Nanobody design review for a DUF1465 family protein

The target was a DUF1465 family protein from Erythrobacteraceae, possibly a single domain of it.

Target sequence: MIASTAISQQIVEELYAEALLLADEARTAFDLSDAQDPVLEANEVRIAMSIEGLRTTTRVMNSLAWLLNQRAYFSGELSHEQLKKHGTLGEERPSDPRNMARLPLKVRSLIRDTERLHGRVARLDREQRSRDAANDDPVGSLQGRIADAFGAA

Starting nanobody, numbered sequentially along the chain: QVQLVESGGGLVQAGDSLTLSCAASGRTLWLISMGWFRQHPGKEREFVASIFLPLGMTYYADSVKGRFTISRDDVKNMVYLQMNSLKPEDTAVYYCAAQFGWGPEMTEDEVDYWGQGTQVTVSS

The predicted pose of the binder on its target:
């Protein structure tokens, strides 16, 4: 069975739906608008929650933005050049194990779910970039592979 | 294509409030971010506020944080900038901006569409 590595509309729609759910869970878990209650929480837990909340929110938003641009491209609303301008997956930072150890189990599970989502999106992004590189210079890419295979410079 | 039209600018006194509106029309369904920039006389445009449209998350320049609020109306395709406690330093031409990209602060080179600008003048 040969599996295609091309980006599928169905896979993008499934990931988009998951990203929306995780975004809502992250908003609720991290209270991104004004979660200030230093009297009731240990300083270490509050710092860990704040750091990982920002990382998690960034991770989900980068994934959502990428998926939205793919959806717009599939619908014909973005050109290929607009997709290349905006369709690159944004940088994110992975969770810190020391912070994770200080967080409740439900919060840790949410963070890991967002990292899994981002990993799947990042794999699709890498495949898209590989296809774009081959399409932009298909003759040069083929000539380079032939030269490498035969040892010619 | 997308068209952006600002309204609500004018002359006010320090301490007053003013609400700017930006109407978006055309192929707006796939926009990811909208926001506001302002340009003081003789200076480059500077970021004021943005909203990430899918989730409604907002970001503000430090100079306006706590005084300005960006919001949206999904049904009308409108974005608003509510400006409270206005200062003479807020005097500028305010531009609505929209883009297909995302970042906490919008940057001028990533903006896909600009409005025409609306003048806000705050007198002492």
């Amino acid at each position: 069975m040969i599996a295609s590595t091309a980006i599928s509309q169905q896979i993008v729609e499934e990931l988009y739906a998951e990203a929306l759910l995780l975004a809502d869970e992250a908003r609720t878990a991290f209270d991104l608008s004004d979660a200030q209650d230093p009297v009731l929480e240990a300083n270490e837990v509050r710092i860990a929650m704040s750091i990982e909340g920002l990382r998690t929110t960034t991770r989900v938003m980068n994934s959502l933005a990428w998926l939205l641009n793919q959806r717009a491209y599939f619908s014909g609303e973005l050109s290929h050049e607009q997709l290349k301008k905006h369709g690159t997956l944004g940088e994110e930072r992975p969770s810190d194990p020391r912070n994770m150890a200080r967080l409740p189990l439900k919060v840790r599970s949410l963070i890991r779910d967002t990292e899994r989502l981002h990993g799947r999106v990042a794999r699709l992004d890498r495949e898209q970039r590989s296809r774009d590189a081959a399409n932009d210079d298909p003759v040069g890419s083929l000539q380079g592979r032939i030269a490498d295979a035969f040892g010619a410079a | 294509q997308v068209q952006l039209v600002e309204s609500g600018g004018g002359l006010v006194q320090a301490g007053d409030s003013l609400t700017l509106s930006c109407a978006a029309s055309g192929r707006t369904l796939w926009l990811i971010s909208m926001g506001w920039f302002r340009q003081h006389p003789g200076k480059e445009r500077e970021f004021v506020a943005s909203i990430f449209l899918p989730l409604g998350m907002t970001y503000y320049a430090d100079s306006v944080k706590g005084r300005f609020t960006i919001s949206r109306d999904d049904v009308k395709n409108m974005v608003y900038l509510q400006m409270n406690s206005l200062k003479p330093e807020d005097t500028a031409v305010y531009y609505c901006a929209a883009q297909f990209g995302w970042g906490p602060e919008m940057t001028e080179d990533e903006v896909d569409y600009w409005g025409q600008g609306t003048q806000v003048t705050v007198s002492s």

No experiment stands behind the structures or binding outcomes described here; all are computed predictions.

The first variant changed arginine 27 to threonine and isoleucine 32 to methionine in the binder's CDR1. Arg27 had formed a salt bridge with target Glu77, and Ile32 had rested against target Leu68. The predicted affinity fell far short of that of the starting design, which remained the baseline. Neither new residue held a steady contact, and the nanobody shifted, losing contact with target Ala23, Leu64 and Arg71 while binder Leu31 met target Ala72 and Leu78. Losing the charge pair, changing the fit at Leu68, or both may have unseated it.

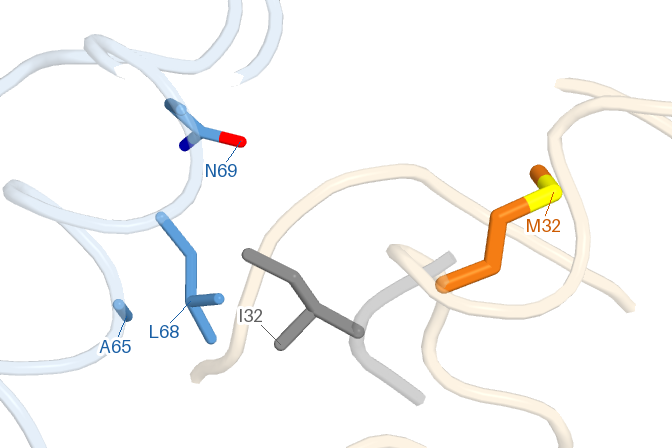
Isoleucine 32 to methionine near target Ala65, Leu68 and Asn69, with the old side chain gray, the new one orange and target residues blue. Here and below, any dashes link polar atoms that lie close in one sampled model; the discussion ignores those that don't recur across predictions.

In CDR3, phenylalanine 100 to methionine was paired with glycine 101 to glutamate. Phe100 had lain against target Leu78 and His86, its backbone hydrogen-bonded to target Asn69, while the Gly101 backbone bonded to His86. Predicted affinity was greatly reduced. The complex could not be modelled reliably, so new contacts were unknown. Methionine lacks a flat ring, and glutamate may have crowded a close backbone approach.

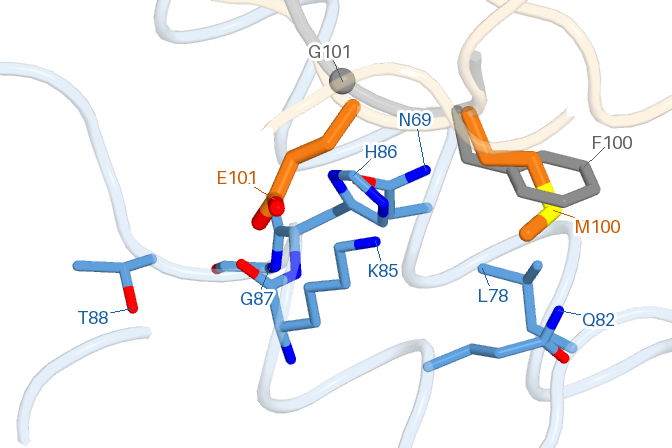
Phenylalanine 100 to methionine and glycine 101 to glutamate, laid onto the earlier pose near target Asn69, Leu78 and His86.

Another variant combined isoleucine 32 to asparagine with aspartate 109 to glutamine. Ile32 had contacted target Leu68, whereas Asp109 in CDR3 had only grazed target Lys85. Calculations indicated that the pair strongly disfavored complex formation. No dependable binding arrangement emerged. A polar amide probably suited the leucine surface poorly, though the lost negative charge near Lys85 could also have mattered.

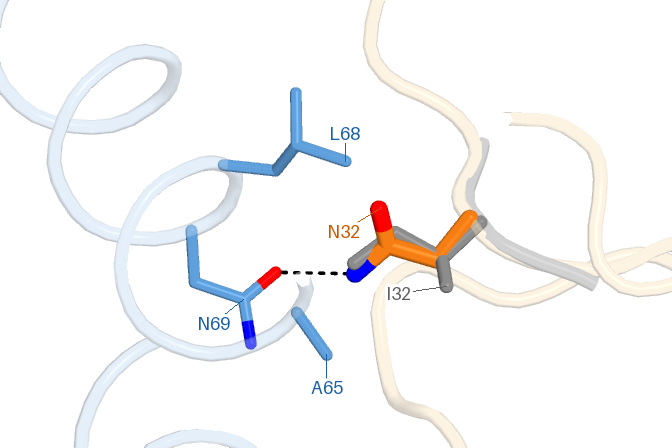
Isoleucine 32 to asparagine beside target Ala65, Leu68 and Asn69.

Glycine 101 to serine came with aspartate 112 to leucine. Both old CDR3 residues had hydrogen-bonded to target His86, and Asp112 had also pressed against it and formed a salt bridge with target Lys85. What these replacements did was sharply reduce predicted binding. The nanobody's position became uncertain. Leucine cannot reproduce aspartate's polar bonds, and serine may have restricted the loop.

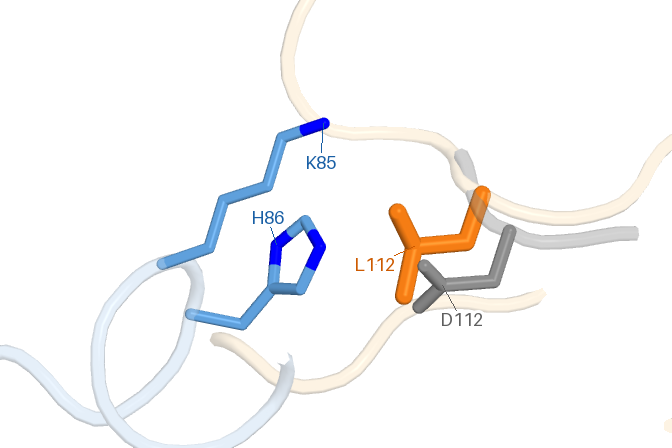
Aspartate 112 to leucine beside target Lys85 and His86.

Tryptophan 30 to arginine was tried with phenylalanine 100 to leucine. Trp30 in CDR1 had covered target Arg71, Ala72, Ser75 and Glu77, and the Phe100 ring had met target Leu78 and His86. The modelled affinity trailed the baseline's by a wide margin. There was no trustworthy complex to inspect. Possible causes were a positive charge placed near target Arg71 and the smaller packing surface at binder position 100.

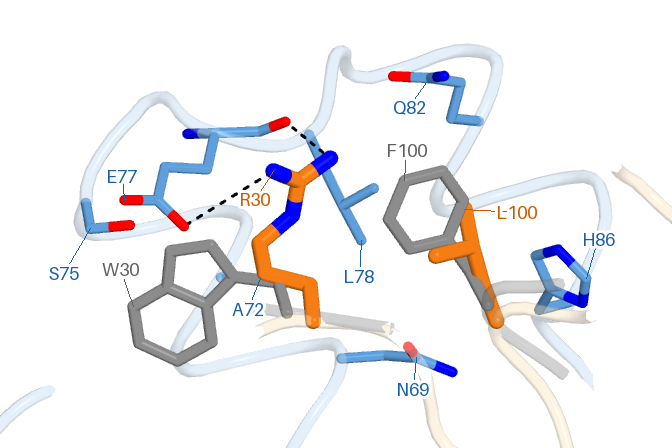
Tryptophan 30 to arginine and phenylalanine 100 to leucine near target Ala72, Glu77, Leu78 and His86.

The next variant changed methionine 57 to lysine and phenylalanine 100 to tyrosine. Met57 in CDR2 had touched target Thr57 and Met61, while Phe100 had engaged target Asn69, Leu78 and His86. Predicted affinity improved, and this variant became the baseline. Tyr100 preserved the phenylalanine's contacts, and Lys57 kept Met61, presumably through its hydrocarbon stem. Contact with target Thr57 was lost, as was that between binder Phe52 and target Leu64. The contacts did not explain the gain, and neither replacement could be credited alone.

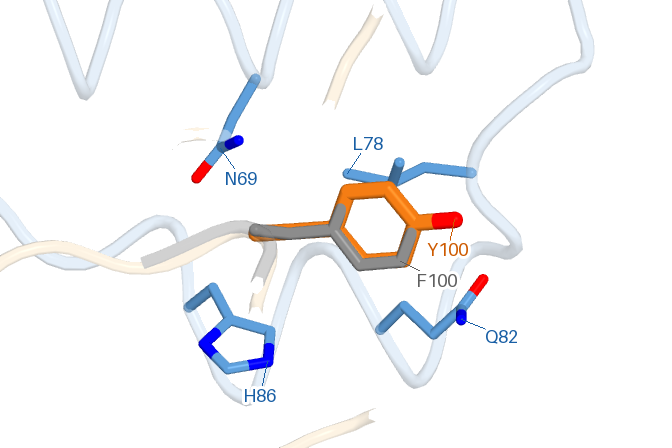
Phenylalanine 100 to tyrosine among target Asn69, Leu78, Gln82 and His86.

Proline 54 to leucine was then combined with tyrosine 100 to tryptophan. Pro54 in CDR2 had sat against target Leu68, and Tyr100 against target Leu78 and His86. The calculations weighed heavily against complex formation after this change. They yielded no credible docking. Removing proline may have loosened CDR2, or the larger indole ring may have fitted poorly in the tyrosine's space.

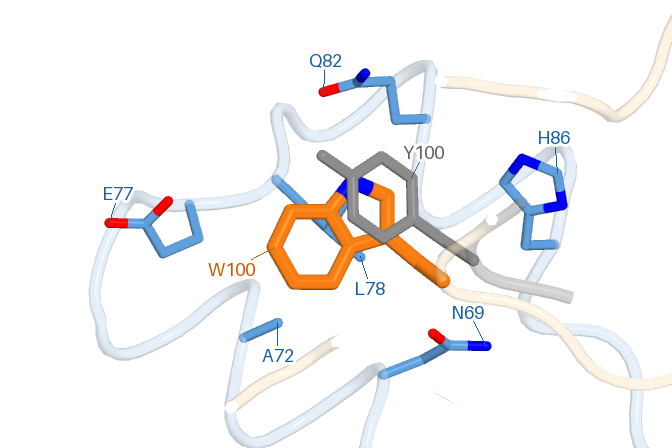
Tyrosine 100 to tryptophan near target Asn69, Leu78 and His86.

Leucine 55 to methionine in CDR2 accompanied tryptophan 102 to phenylalanine in CDR3. In the baseline, Leu55 had touched target Ala23, Met61 and Leu64, and Trp102 had touched target Met61 and Asn62. The effect was to boost predicted binding, and both replacements were carried into a new baseline. Each new residue kept its predecessor's partners, although binder Tyr59 no longer reached Met61. A flexible methionine and a smaller ring may have fitted this largely nonpolar helical surface more comfortably, but their contributions could not be separated.

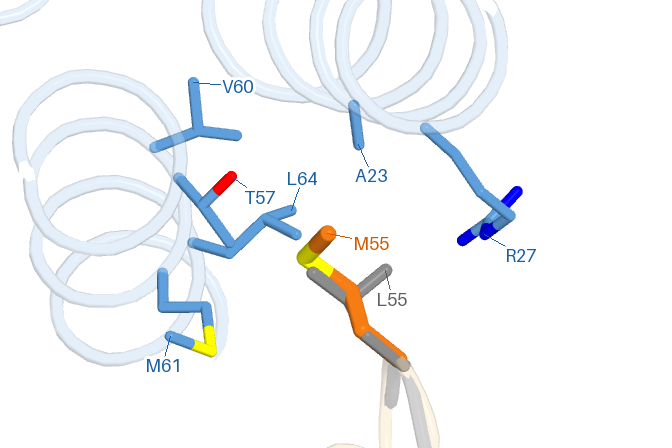
Leucine 55 to methionine near target Ala23, Val60, Met61 and Leu64.

Lysine 57 to leucine was made together with phenylalanine 102 to tyrosine. Both old residues had leaned on target Met61, and Phe102 also on target Asn62. The expected affinity was lower than the baseline's. Leu57 reached target Thr57 as well as Met61, and binder Trp30 picked up target Ser75, but Tyr102 lost Asn62. The added hydroxyl may have displaced the ring, or lysine may have been preferable at position 57. The added contacts evidently did not compensate.

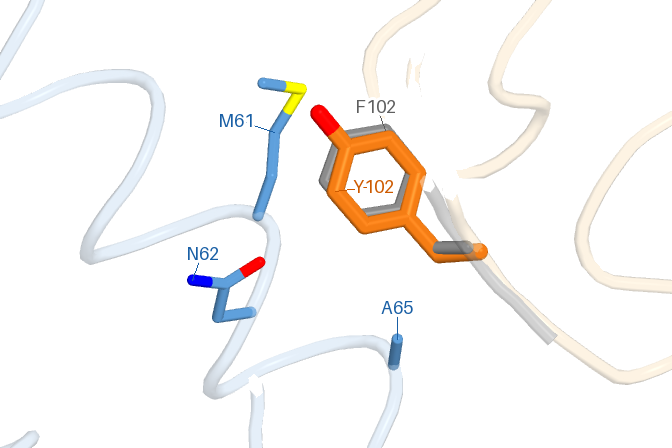
Phenylalanine 102 to tyrosine beside target Met61, Asn62 and Ala65.

A further variant changed tyrosine 100 to leucine and aspartate 112 to leucine. Tyr100 had engaged target Asn69, Leu78 and His86, and Asp112 had bonded to target Lys85 and His86. Computed affinity dropped steeply. Both leucines touched only Leu78, and the bond from binder Gly101 to His86 disappeared. Binder Trp30, Phe52 and Tyr113 gained contacts with target Ser75, Leu64 and Glu77, respectively, but these apparently could not replace the polar network around CDR3.

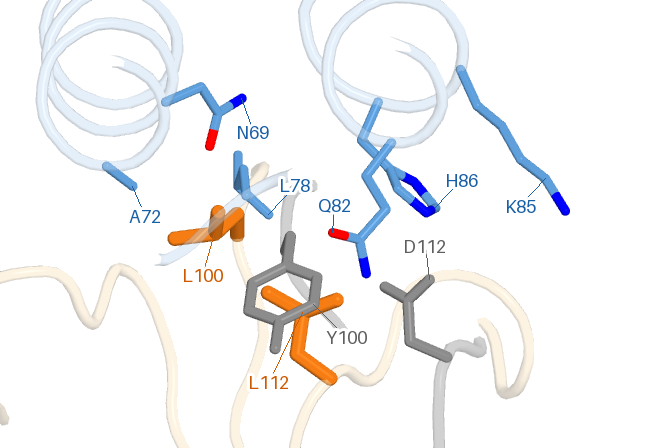
Tyrosine 100 to leucine and aspartate 112 to leucine near target Asn69, Leu78, Lys85 and His86.

Isoleucine 32 to valine was also paired with tyrosine 100 to leucine. Ile32 had fitted against target Ala65 and Leu68, and the Tyr100 ring against target Leu78 and His86. Modelling indicated that complex formation was much less favorable. Val32 scarcely reached its partners, and Leu100 kept Asn69 and His86 but lost Leu78. Binder Pro54 also left Leu68, Gly101 lost its bond to His86, and Asp112 stopped packing against that histidine. The smaller side chains seemed to underfill the interface, weakening neighboring contacts too.

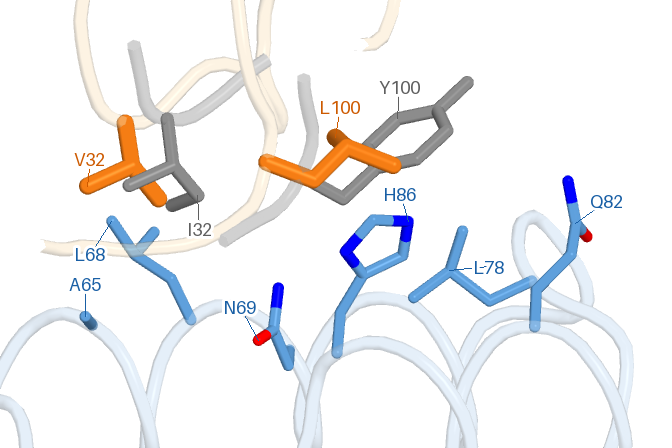
Isoleucine 32 to valine and tyrosine 100 to leucine near target Ala65, Leu68, Leu78 and His86.

Within CDR1, tryptophan 30 to valine came with isoleucine 32 to leucine. Trp30 had touched target Arg71, Ala72 and Glu77, and Ile32 had touched target Ala65 and Leu68. These replacements left predicted binding about as it was, and the baseline was retained. Val30 gave up only Arg71, Leu32 kept isoleucine's partners, and binder Phe102 gained Ala65. This suggested that the large ring at position 30 was dispensable in this pairing, and that a similarly sized aliphatic residue could serve at 32.

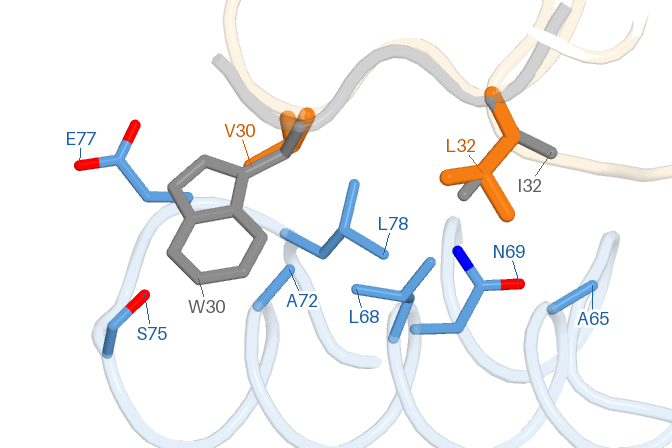
Tryptophan 30 to valine and isoleucine 32 to leucine near target Ala65, Leu68, Ala72 and Glu77.

Tyrosine 100 to phenylalanine was combined with glycine 101 to alanine. Tyr100 had engaged target Asn69, Leu78 and His86, and the Gly101 backbone had bonded to His86. The predicted affinity lay far below the baseline's. Phe100 kept the tyrosine's contacts, but Ala101 touched His86 without the hydrogen bond, and binder Asp112 no longer packed there. Even a methyl group may have been too much at position 101, although a cost from the missing hydroxyl could not be excluded.

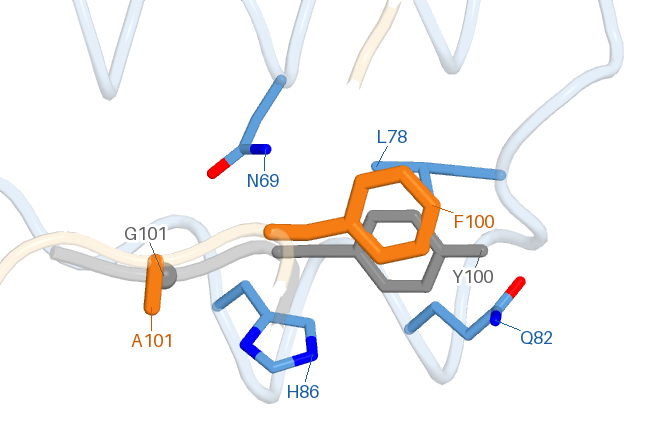
Tyrosine 100 to phenylalanine and glycine 101 to alanine near target Asn69, Leu78 and His86.

In CDR2, phenylalanine 52 to tyrosine was joined by proline 54 to glycine. Phe52 had rested on target Met61 and Ala65, and Pro54 on target Leu68. Expected affinity was much reduced. No convincing bound structure resulted. A hydroxyl may have been unwelcome on this nonpolar patch, while glycine removed proline's packing surface and probably made the loop more mobile.

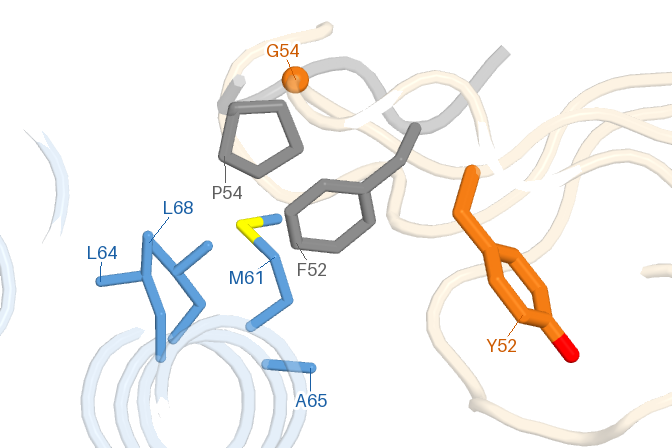
Phenylalanine 52 to tyrosine and proline 54 to glycine beside target Met61, Leu64, Ala65 and Leu68.

Another variant changed tryptophan 30 to isoleucine and tyrosine 100 to glycine. The old rings had covered target Arg71, Ala72 and Glu77, and target Leu78 and His86, respectively. Calculations indicated that this combination strongly disfavored the complex. Its geometry could not be established. Since the similar valine had been tolerated at position 30, removing the whole side chain at 100 was the likelier cause.

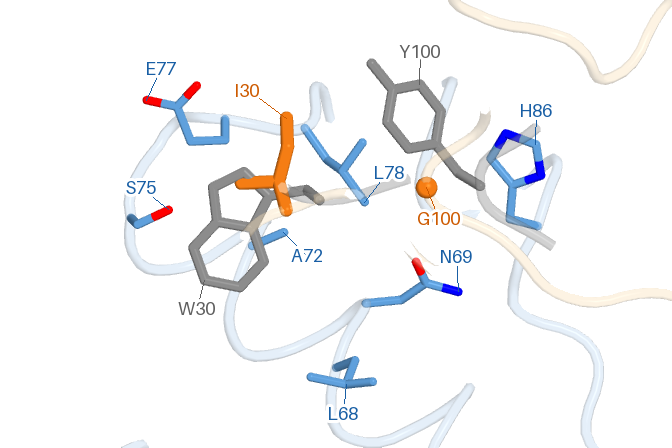
Tryptophan 30 to isoleucine and tyrosine 100 to glycine near target Ala72, Glu77, Leu78 and His86.

Lysine 57 to glycine was tried with tyrosine 100 to phenylalanine. Lys57 had touched target Met61, and Tyr100 had engaged target Asn69, Leu78 and His86. The result was a large loss of predicted binding. The nanobody could not be placed with any certainty. Phenylalanine had supported an interface in the starting design, which cast suspicion on Gly57, though the hydroxyl at position 100 may also have mattered.

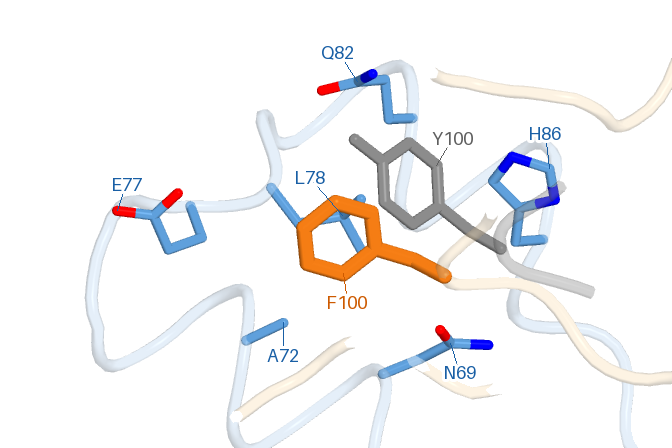
Tyrosine 100 to phenylalanine near target Asn69, Leu78 and His86.

The best design carried four replacements: leucine 55 to methionine, methionine 57 to lysine, phenylalanine 100 to tyrosine and tryptophan 102 to phenylalanine. It was predicted to bind better than the starting nanobody, with a confidently modelled interface.

Final sequence: QVQLVESGGGLVQAGDSLTLSCAASGRTLWLISMGWFRQHPGKEREFVASIFLPMGKTYYADSVKGRFTISRDDVKNMVYLQMNSLKPEDTAVYYCAAQYGFGPEMTEDEVDYWGQGTQVTVSS

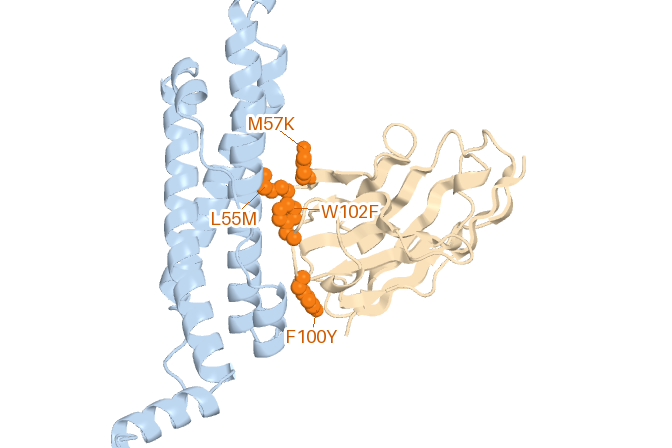
The whole final complex, with the target pale blue, the binder pale orange and the side chains that differ from the start as orange spheres.

Because replacements always came in pairs, preferences at single positions remained inferences. Against the target's helical surface of Ala23, Met61, Leu64, Ala65 and Leu68, the predictions favored close nonpolar packing: isoleucine or leucine at binder position 32, Phe52, Pro54, Met55 and Phe102, with the long side chain of Lys57 beside target Met61. Around target Asn69, Leu78, Lys85 and His86, they favored a six-membered aromatic ring at binder position 100, tyrosine in the best design, followed by Gly101 for its backbone hydrogen bond and Asp112 for its charge. The favored designs also kept binder Arg27 paired with target Glu77, while position 30 accepted tryptophan or, alongside Leu32, valine.

The predictions argued against any of the side chains tried at position 101, a nonaromatic or larger residue at 100, and leucine at 112. They also discouraged a shorter, polar or unbranched residue at 32, arginine at 30, glycine at 57, loss of Pro54, and hydroxyls on the rings at 52 and 102. The changes they favored preserved the polar bonds of CDR3 and modestly adjusted the packing around them.